# Nanobody mutations against an intracellular proteinase inhibitor

The target is the intracellular proteinase inhibitor of Persicirhabdus sediminis, or possibly one domain of it.

Target sequence: MLWIFRGIFWGGVEFVDHQESISSELTSQRENDGKQVFIYQINNQTKYKWEDLVYTLKVYDDKDELLDVYNGKEYSWAVQPNSTGLISIKPSDLAVGARYEFEITDLRTSLY

Starting nanobody, numbered sequentially along the chain: QVQLQESGGGLVQAGGSLRLSCAASGNTSNVVYRGWYRQAPGKEREFVAGIFLGKLYYADSVKGRFTISRDNAKNTVYLQMNSLKPEDTAVYYCAAWDYWDNRQYWGQGTQVTVSS

A model of the two together, with the target as the first chain:
Amino acid sequence: MLWIFRGIFWGGVEFVDHQESISSELTSQRENDGKQVFIYQINNQTKYKWEDLVYTLKVYDDKDELLDVYNGKEYSWAVQPNSTGLISIKPSDLAVGARYEFEITDLRTSLY
Amino acid sequence: QVQLQESGGGLVQAGGSLRLSCAASGNTSNVVYRGWYRQAPGKEREFVAGIFLGKLYYADSVKGRFTISRDNAKNTVYLQMNSLKPEDTAVYYCAAWDYWDNRQYWGQGTQVTVSS
């Protein structure tokens, strides 16, 4: 069936083809019960609902050198079309640094 | 666990006003977002107004007409709706987001009907 559509529609809806229309912003960093909690706002400017967030959180020192990388997944999380969602992230054993960089590495549409 | 109860819906003539209330109970210590959404028949639920980390947000369609506010002592969020239009007719839902369990909680909804 994919060869009939010639790659126009379905290879599926892929995050990589829409990533410039999906952005993230750290809105709060907290400590609760000895754990760091990062609250991000995910702005979805696409017409698709996205689920199953896969991401990295990189930690840099004050010389801008990489100290640590946390890889995370938030299954059952979703953001609606043309809207903003909230996500809280509680990474275990993450080094404390000067600067943090959150990057969405994959998302899936809810069509499946 | 958060429970939300809306009140204040009803029938009103166009140009009129209503105030919706959303009382929260249970453990709200980690709730950092309170908001209002609405759903008209045959349409998707849409954002109306919200309070997130002390900042107020409004959908373009309601700016200047609706005001969200809160009373922390009563653990209640209000939606003051002025200059109501027939297109504001919908079921209105309140929502709360808890950052610790990463969950959004919903009320059962209250009907607002604006007649011409």

All structures and binding effects here are a model's predictions, not measurements.

1. If the binder takes on Trp97Tyr and Asn102Ser, its engagement with the target is predicted to be severely impaired. In the starting CDR3, Trp97 rests against target Ile39, Leu86, Ile87 and Ser88, while Asn102 touches Ile87 and hydrogen-bonds to the Ser88 backbone. The variant cannot be placed reliably, perhaps because both side chains shrink beside the same strand. The starting design remains the running best.

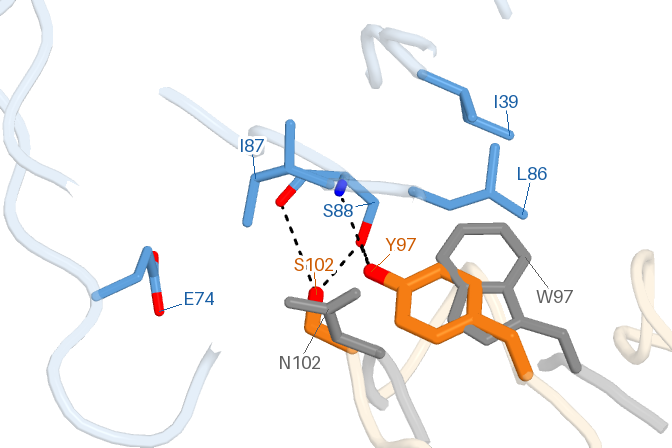
Trp97Tyr and Asn102Ser near target Ile39, Leu86, Ile87 and Ser88, with old side chains gray, new ones orange and target residues blue. Only one of the repeated predictions is pictured each time, with dashes for its possible hydrogen bonds; the text follows the consensus of the predictions, so the two can differ.

2. The Val32Ile, Phe52Leu, Tyr99Arg and Asn102Asp variant loses much of its predicted affinity. Binder Tyr99, in CDR3, lies against target Arg30, Val37 and Ile39 and hydrogen-bonds to Asn32 and, through its backbone, Ser88. Arginine would trade that ring for a positive charge near Arg30. No dependable complex emerges, although any of the four mutations could contribute.

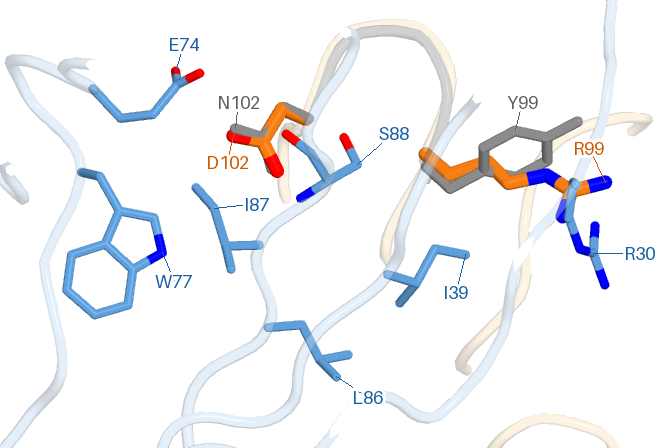
Asn102Asp and Tyr99Arg, overlaid on the earlier design's pose, with target Arg30, Ile39, Glu74 and Ser88.

3. As a variant of the running best, Phe52Met with Tyr99Gln is predicted to be a far weaker binder. Phe52, in CDR2, covers target Thr27 and Leu86. Methionine is greasy but flexible, and glutamine can hydrogen-bond but lacks tyrosine's broad face. Losing both rings may explain why the model finds no convincing arrangement.

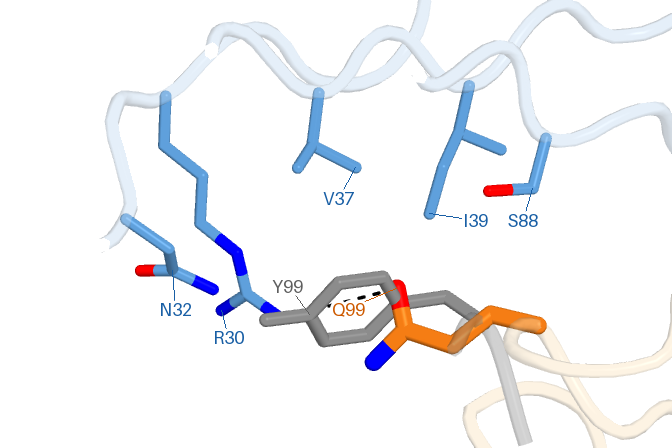
Tyr99Gln with target Arg30, Asn32, Val37, Ile39 and Ser88.

4. Due to Val32Ile, Phe52Leu, Leu53Glu and Trp97Tyr, the modelled interaction is reinforced. In CDR1, Ile32 reaches target Ile39, where valine only grazed Arg30. In CDR2, Leu52 keeps Leu86 and exchanges Thr27 for Gln41, while Glu53 replaces glancing contacts with a hydrogen bond to target Ser28 and a salt bridge to Arg30. Tyr97 gives up Ile39 but hydrogen-bonds to the side chain and backbone of Ser88. Ile32 may thus cover what the smaller ring vacates, which valine would not have done in variant 1. All four mutations enter the running best, their separate contributions unknown.

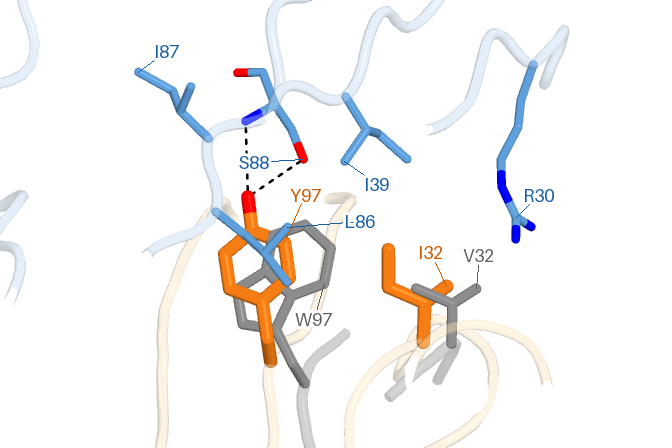
Trp97Tyr and Val32Ile with target Arg30, Ile39, Leu86 and Ser88.

5. If the binder undergoes Tyr33Trp and Tyr99Gln, its complex is expected to form far less readily. Tyr33, in CDR1, leans on target Leu86, and tryptophan would enlarge that ring. Glutamine again removes the ring beside target Val37 and Ile39. No trustworthy binding mode results, and sharing this outcome with variant 3 casts suspicion on Tyr99Gln.

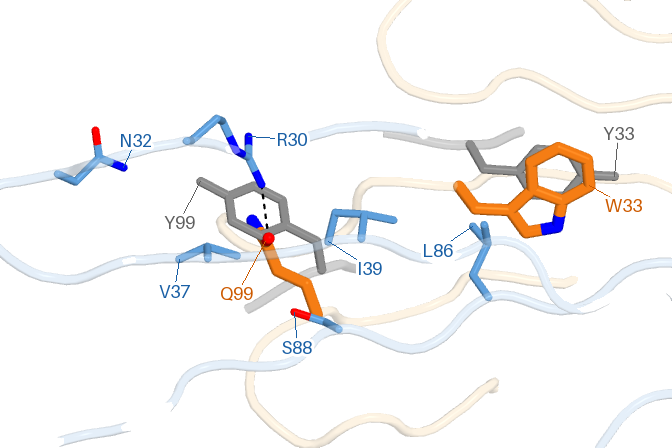
Tyr99Gln and Tyr33Trp with target Asn32, Val37, Ile39 and Leu86.

6. If Ile32Pro, Tyr33Lys, Tyr99Pro and Asn102Asp were made, predicted binding would be badly compromised. Prolines could distort CDR1 and CDR3, and lysine puts a charge by target Leu86. Binder Asn102 now also hydrogen-bonds to target Glu74, which aspartate might repel. The complex is too uncertain to separate these possibilities.

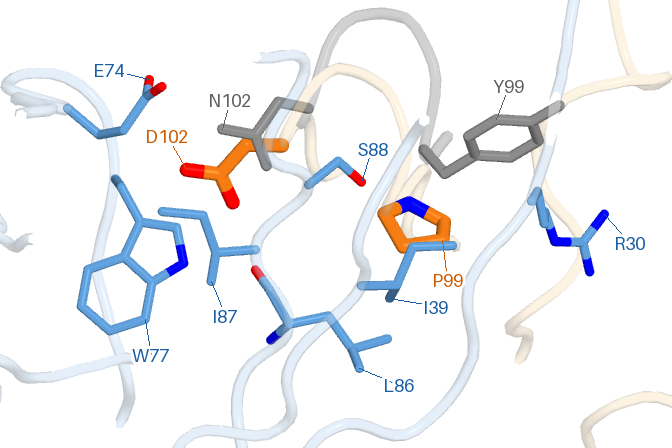
Tyr99Pro and Asn102Asp, overlaid on the earlier design's pose, with target Ile39, Glu74 and Ser88.

7. If the binder takes on Asn30Asp and Tyr33Trp, its predicted engagement is preserved. Binder residue 30, in CDR1, only brushes target Asn32 in either form. Trp33 meets target Leu86 as tyrosine did, though binder Glu53 loses its hydrogen bond to Ser28. The larger ring appears tolerated, which further implicates Tyr99Gln in variant 5. Neither mutation is carried forward.

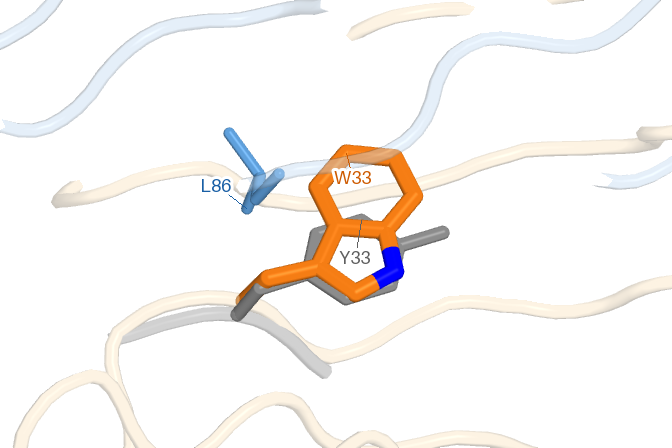
Tyr33Trp beside target Leu86.

8. The Tyr57Thr and Asp101Glu variant gains predicted affinity. Neither position, in CDR2 and CDR3 respectively, touches the target consistently before or after. Elsewhere, binder framework residues Tyr37 and Arg45 meet target Gln80, the backbone of binder Phe47 hydrogen-bonds to Ser83, and binder Leu52 leaves Gln41. A small shift in how the nanobody sits is plausible, but the contacts do not show how the mutations would cause it. Both join the running best.

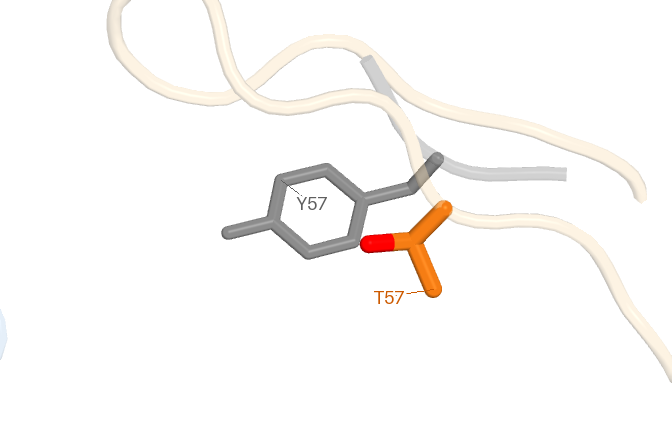
Tyr57Thr, with no target residue close enough to be drawn.

9. As a variant of the running best, Tyr97Val with Trp100Ile is predicted to be a weaker binder. Val97 still touches target Leu86 but loses the hydrogen bonds to Ser88. Trp100, in CDR3, spans target Asn32, Asp33, Val37 and Lys90, whereas isoleucine keeps only Asn32 and the backbone hydrogen bond to Lys90. Binder Tyr99 also loses its bond to Asn32, and binder Arg45 leaves Gln80. Although binder Ile32 gains Leu86, these smaller aliphatic side chains apparently cover too little surface.

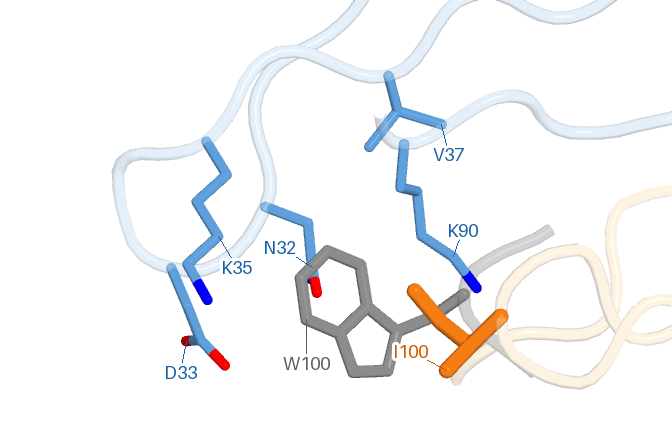
Trp100Ile with target Asn32, Asp33, Lys35, Val37 and Lys90.

10. Due to Tyr33Leu and Trp100Asp, the modelled interaction is undermined. Leu33 maintains contact with target Leu86. Asp100 keeps the backbone bond to target Lys90, adds a salt bridge to it and hydrogen-bonds to Asn32, but gives up tryptophan's broad packing. In the binder framework, Tyr37 gains a hydrogen bond to the target Thr84 backbone while Arg45 leaves Gln80. The new polar contacts, which must compete with water, seem not to repay the lost rings.

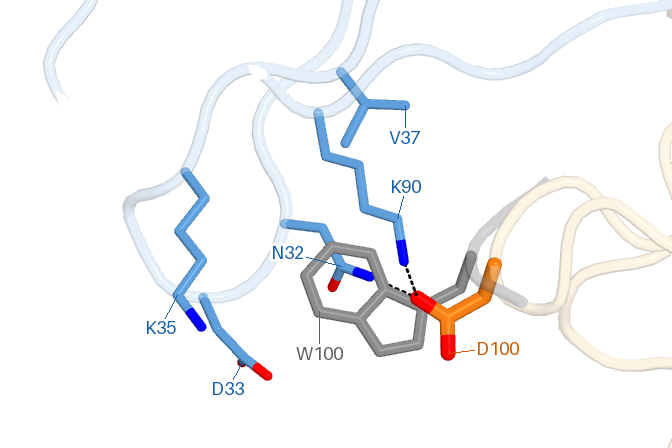
Trp100Asp with target Asn32, Asp33, Lys35, Val37 and Lys90.

11. If the binder undergoes Ile32Trp and Tyr97Trp, its complex is expected to form less readily. Trp32 touches target Val37 as well as Ile39. Trp97 spreads over Ile39 and Leu86 to Ser88, hydrogen-bonding to the Leu86 backbone instead of Ser88. Binder Tyr99 and Asn102 gain contacts with Ser88, but the framework contacts with target Gln80 and Ser83 disappear. Two bulky rings around Ile39 may tilt the framework away.

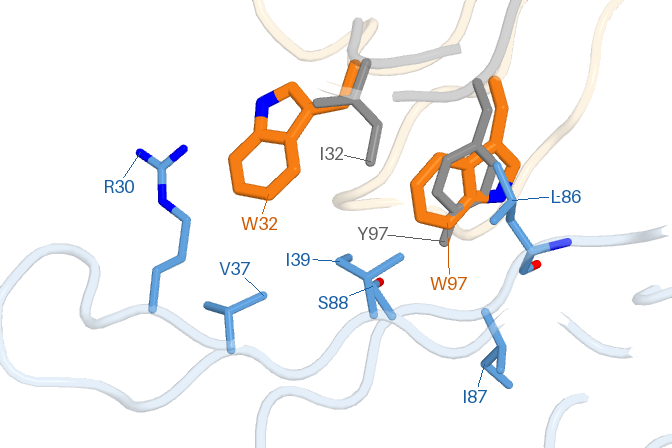
Tyr97Trp and Ile32Trp with target Val37, Ile39, Leu86 and Ser88.

12. If Tyr33Leu, Leu52Thr, Tyr97Arg and Tyr99Asp were made, predicted binding would be heavily compromised. Binder residues 33, 52 and 97 all touch target Leu86, and Tyr99 covers Val37 and Ile39. Smaller or charged replacements probably suit this hydrophobic surface poorly, and the model settles on no credible complex.

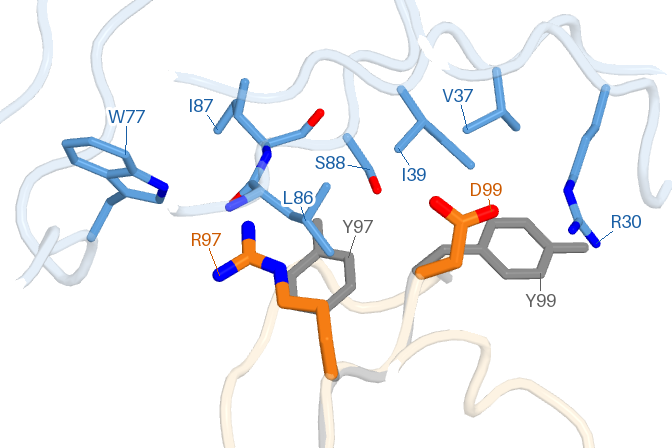
Tyr99Asp and Tyr97Arg, overlaid on the earlier design's pose, with target Val37, Ile39, Leu86 and Ser88.

13. If the binder takes on Tyr97Leu and Asn102Glu, its predicted engagement is greatly impaired. Both original residues hydrogen-bond to target Ser88. Leucine has no hydroxyl, and glutamate cannot donate a hydrogen bond as asparagine does and brings negative charge toward target Glu74. Either change could explain why the variant's placement is unresolved.

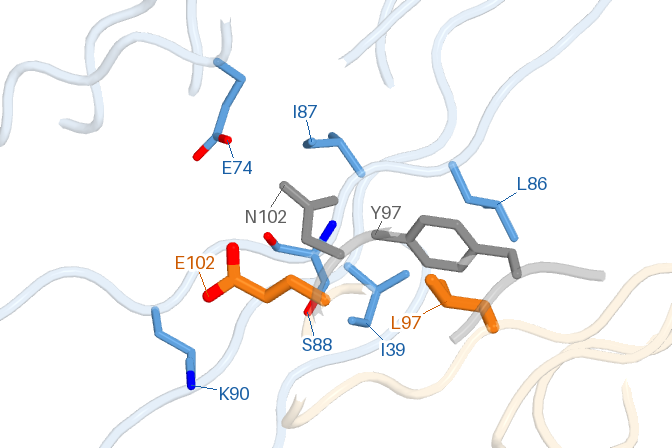
Asn102Glu and Tyr97Leu with target Glu74, Leu86, Ile87 and Ser88.

14. The Glu53Tyr and Asn102Ser variant gains predicted affinity. Tyr53 abandons target Ser28 and the Arg30 salt bridge to lie against Thr27 and hydrogen-bond to it. Ser102 gives up target Glu74 and Ile87 but bonds to both the backbone and side chain of Ser88. The bond from binder Phe47 to Ser83 is lost. The salt bridge thus appears dispensable. Both mutations enter the running best, which now holds the Tyr97 and Ser102 pair that fared so poorly in variant 1, suggesting that its value depends on the surrounding residues.

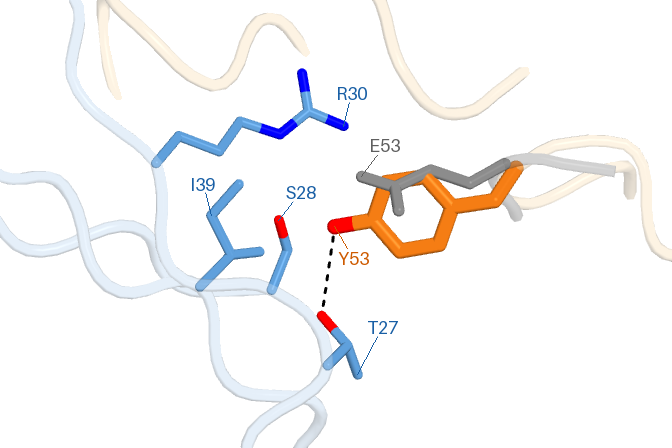
Glu53Tyr with target Thr27, Ser28, Arg30 and Ile39.

15. As a variant of the running best, Tyr33Arg with Tyr53Gly is predicted to be a much weaker binder. Arginine places a charge beside target Leu86, and glycine removes the side chain that holds Thr27 while loosening CDR2. Both are plausible reasons why no reliable complex is found.

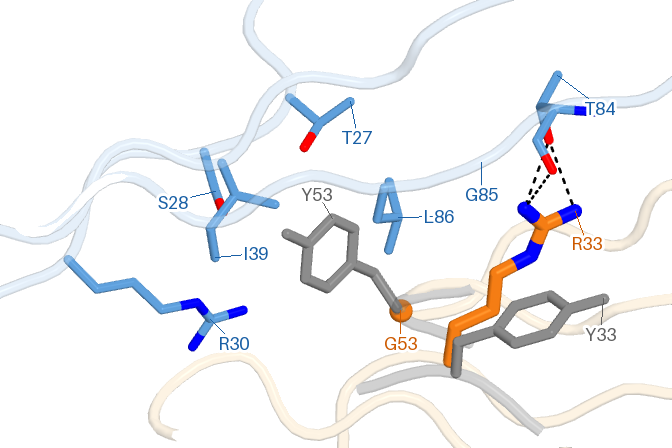
Tyr33Arg and Tyr53Gly with target Thr27, Arg30, Ile39 and Leu86.

16. Due to Ile32Leu, Tyr33Asp, Leu52Met and Tyr53Asn, the modelled interaction is severely undermined. Leucine and methionine reshape the side chains facing target Ile39 and Leu86, and asparagine removes the ring at Thr27. As with lysine and arginine earlier, a charge at binder position 33 accompanies an indeterminate binding mode, though it is never tested alone.

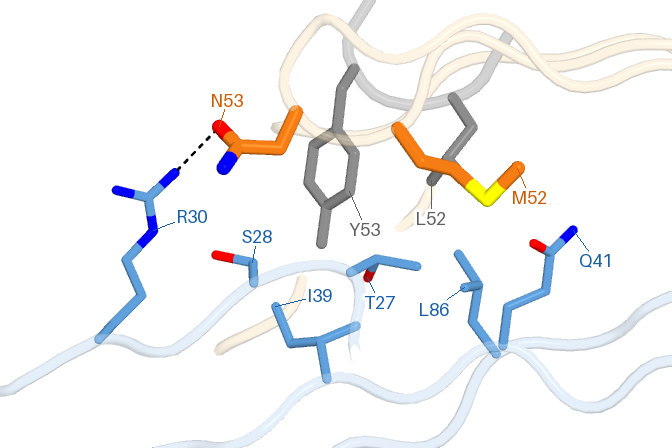
Tyr53Asn and Leu52Met with target Thr27, Ile39, Gln41 and Leu86.

17. If the binder undergoes Tyr53Phe, Tyr97Trp, Tyr99Arg and Ser102Asn, its complex is expected to form much less readily. Phenylalanine lacks the hydroxyl for target Thr27, while Trp97 and Asn102 restore starting residues beside Ser88. The model cannot position this variant with confidence. Arg99 is the likeliest cause, since every variant lacking Tyr99 behaves this way.

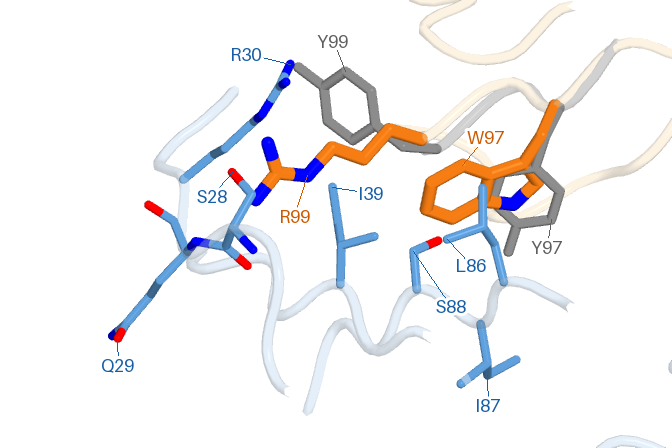
Tyr99Arg and Tyr97Trp, overlaid on the earlier design's pose, with target Arg30, Ile39, Leu86 and Ser88.

18. If Tyr53Leu and Tyr97Phe were made, predicted binding would be compromised. Leu53 only skims target Thr27, Ser28 and Arg30 and makes no hydrogen bond. Phe97 retains Leu86 and Ile87 but loses the bond to the Ser88 backbone. Binder Leu52 and Ser102 gain packing against Thr27 and Ser88 respectively, which apparently does not offset the lost hydrogen bonds.

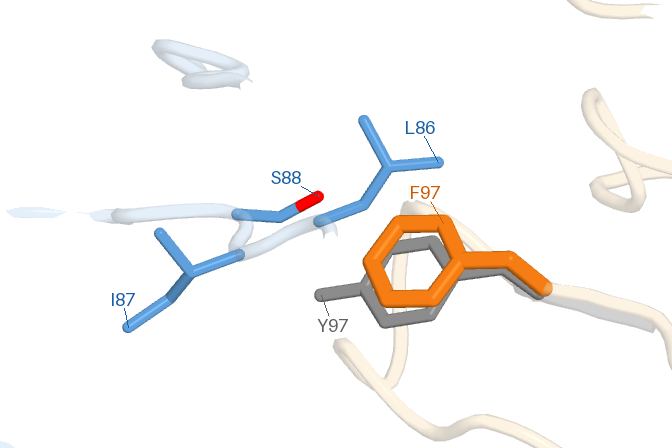
Tyr97Phe with target Leu86, Ile87 and Ser88.

Variant 14 is the overall best, with a confidently modelled interface and far better predicted binding than the start. Relative to the start, it carries Val32Ile, Phe52Leu, Leu53Tyr, Tyr57Thr, Trp97Tyr, Asp101Glu and Asn102Ser.

Final sequence: QVQLQESGGGLVQAGGSLRLSCAASGNTSNVIYRGWYRQAPGKEREFVAGILYGKLTYADSVKGRFTISRDNAKNTVYLQMNSLKPEDTAVYYCAAYDYWESRQYWGQGTQVTVSS

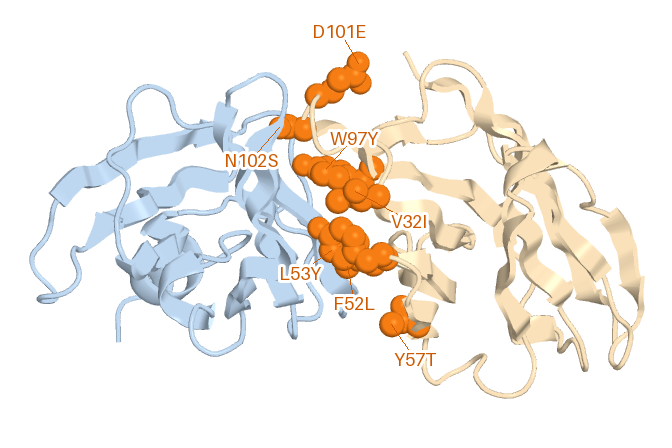
The whole final complex, target pale blue and binder pale orange, with side chains that differ from the start as orange spheres.

The predictions favor a binder that covers the target's hydrophobic strand residues and hydrogen-bonds around them. CDR3 carries much of the interface. It favors Tyr99 over target Arg30, Val37 and Ile39, and the large Trp100 ring between Asn32 and Lys90. Position 97 does best with tyrosine, which combines a ring for Leu86 with a hydroxyl for Ser88, and position 102 with a neutral hydrogen-bond donor, serine or asparagine.

In the other loops, the favored residues are isoleucine at 32 against target Ile39, an aromatic at 33 and leucine at 52 against Leu86, and tyrosine at 53 against Thr27. The framework adds contacts with target Gln80, Pro81 and Ser83, and Thr57 with Glu101 may help indirectly.

The predictions disfavor replacing Tyr99, shrinking Trp100, charges at 33 or 97, acids at 102, and paired tryptophans at 32 and 97. Because every variant combines mutations, these preferences are inferences that may depend on neighboring residues.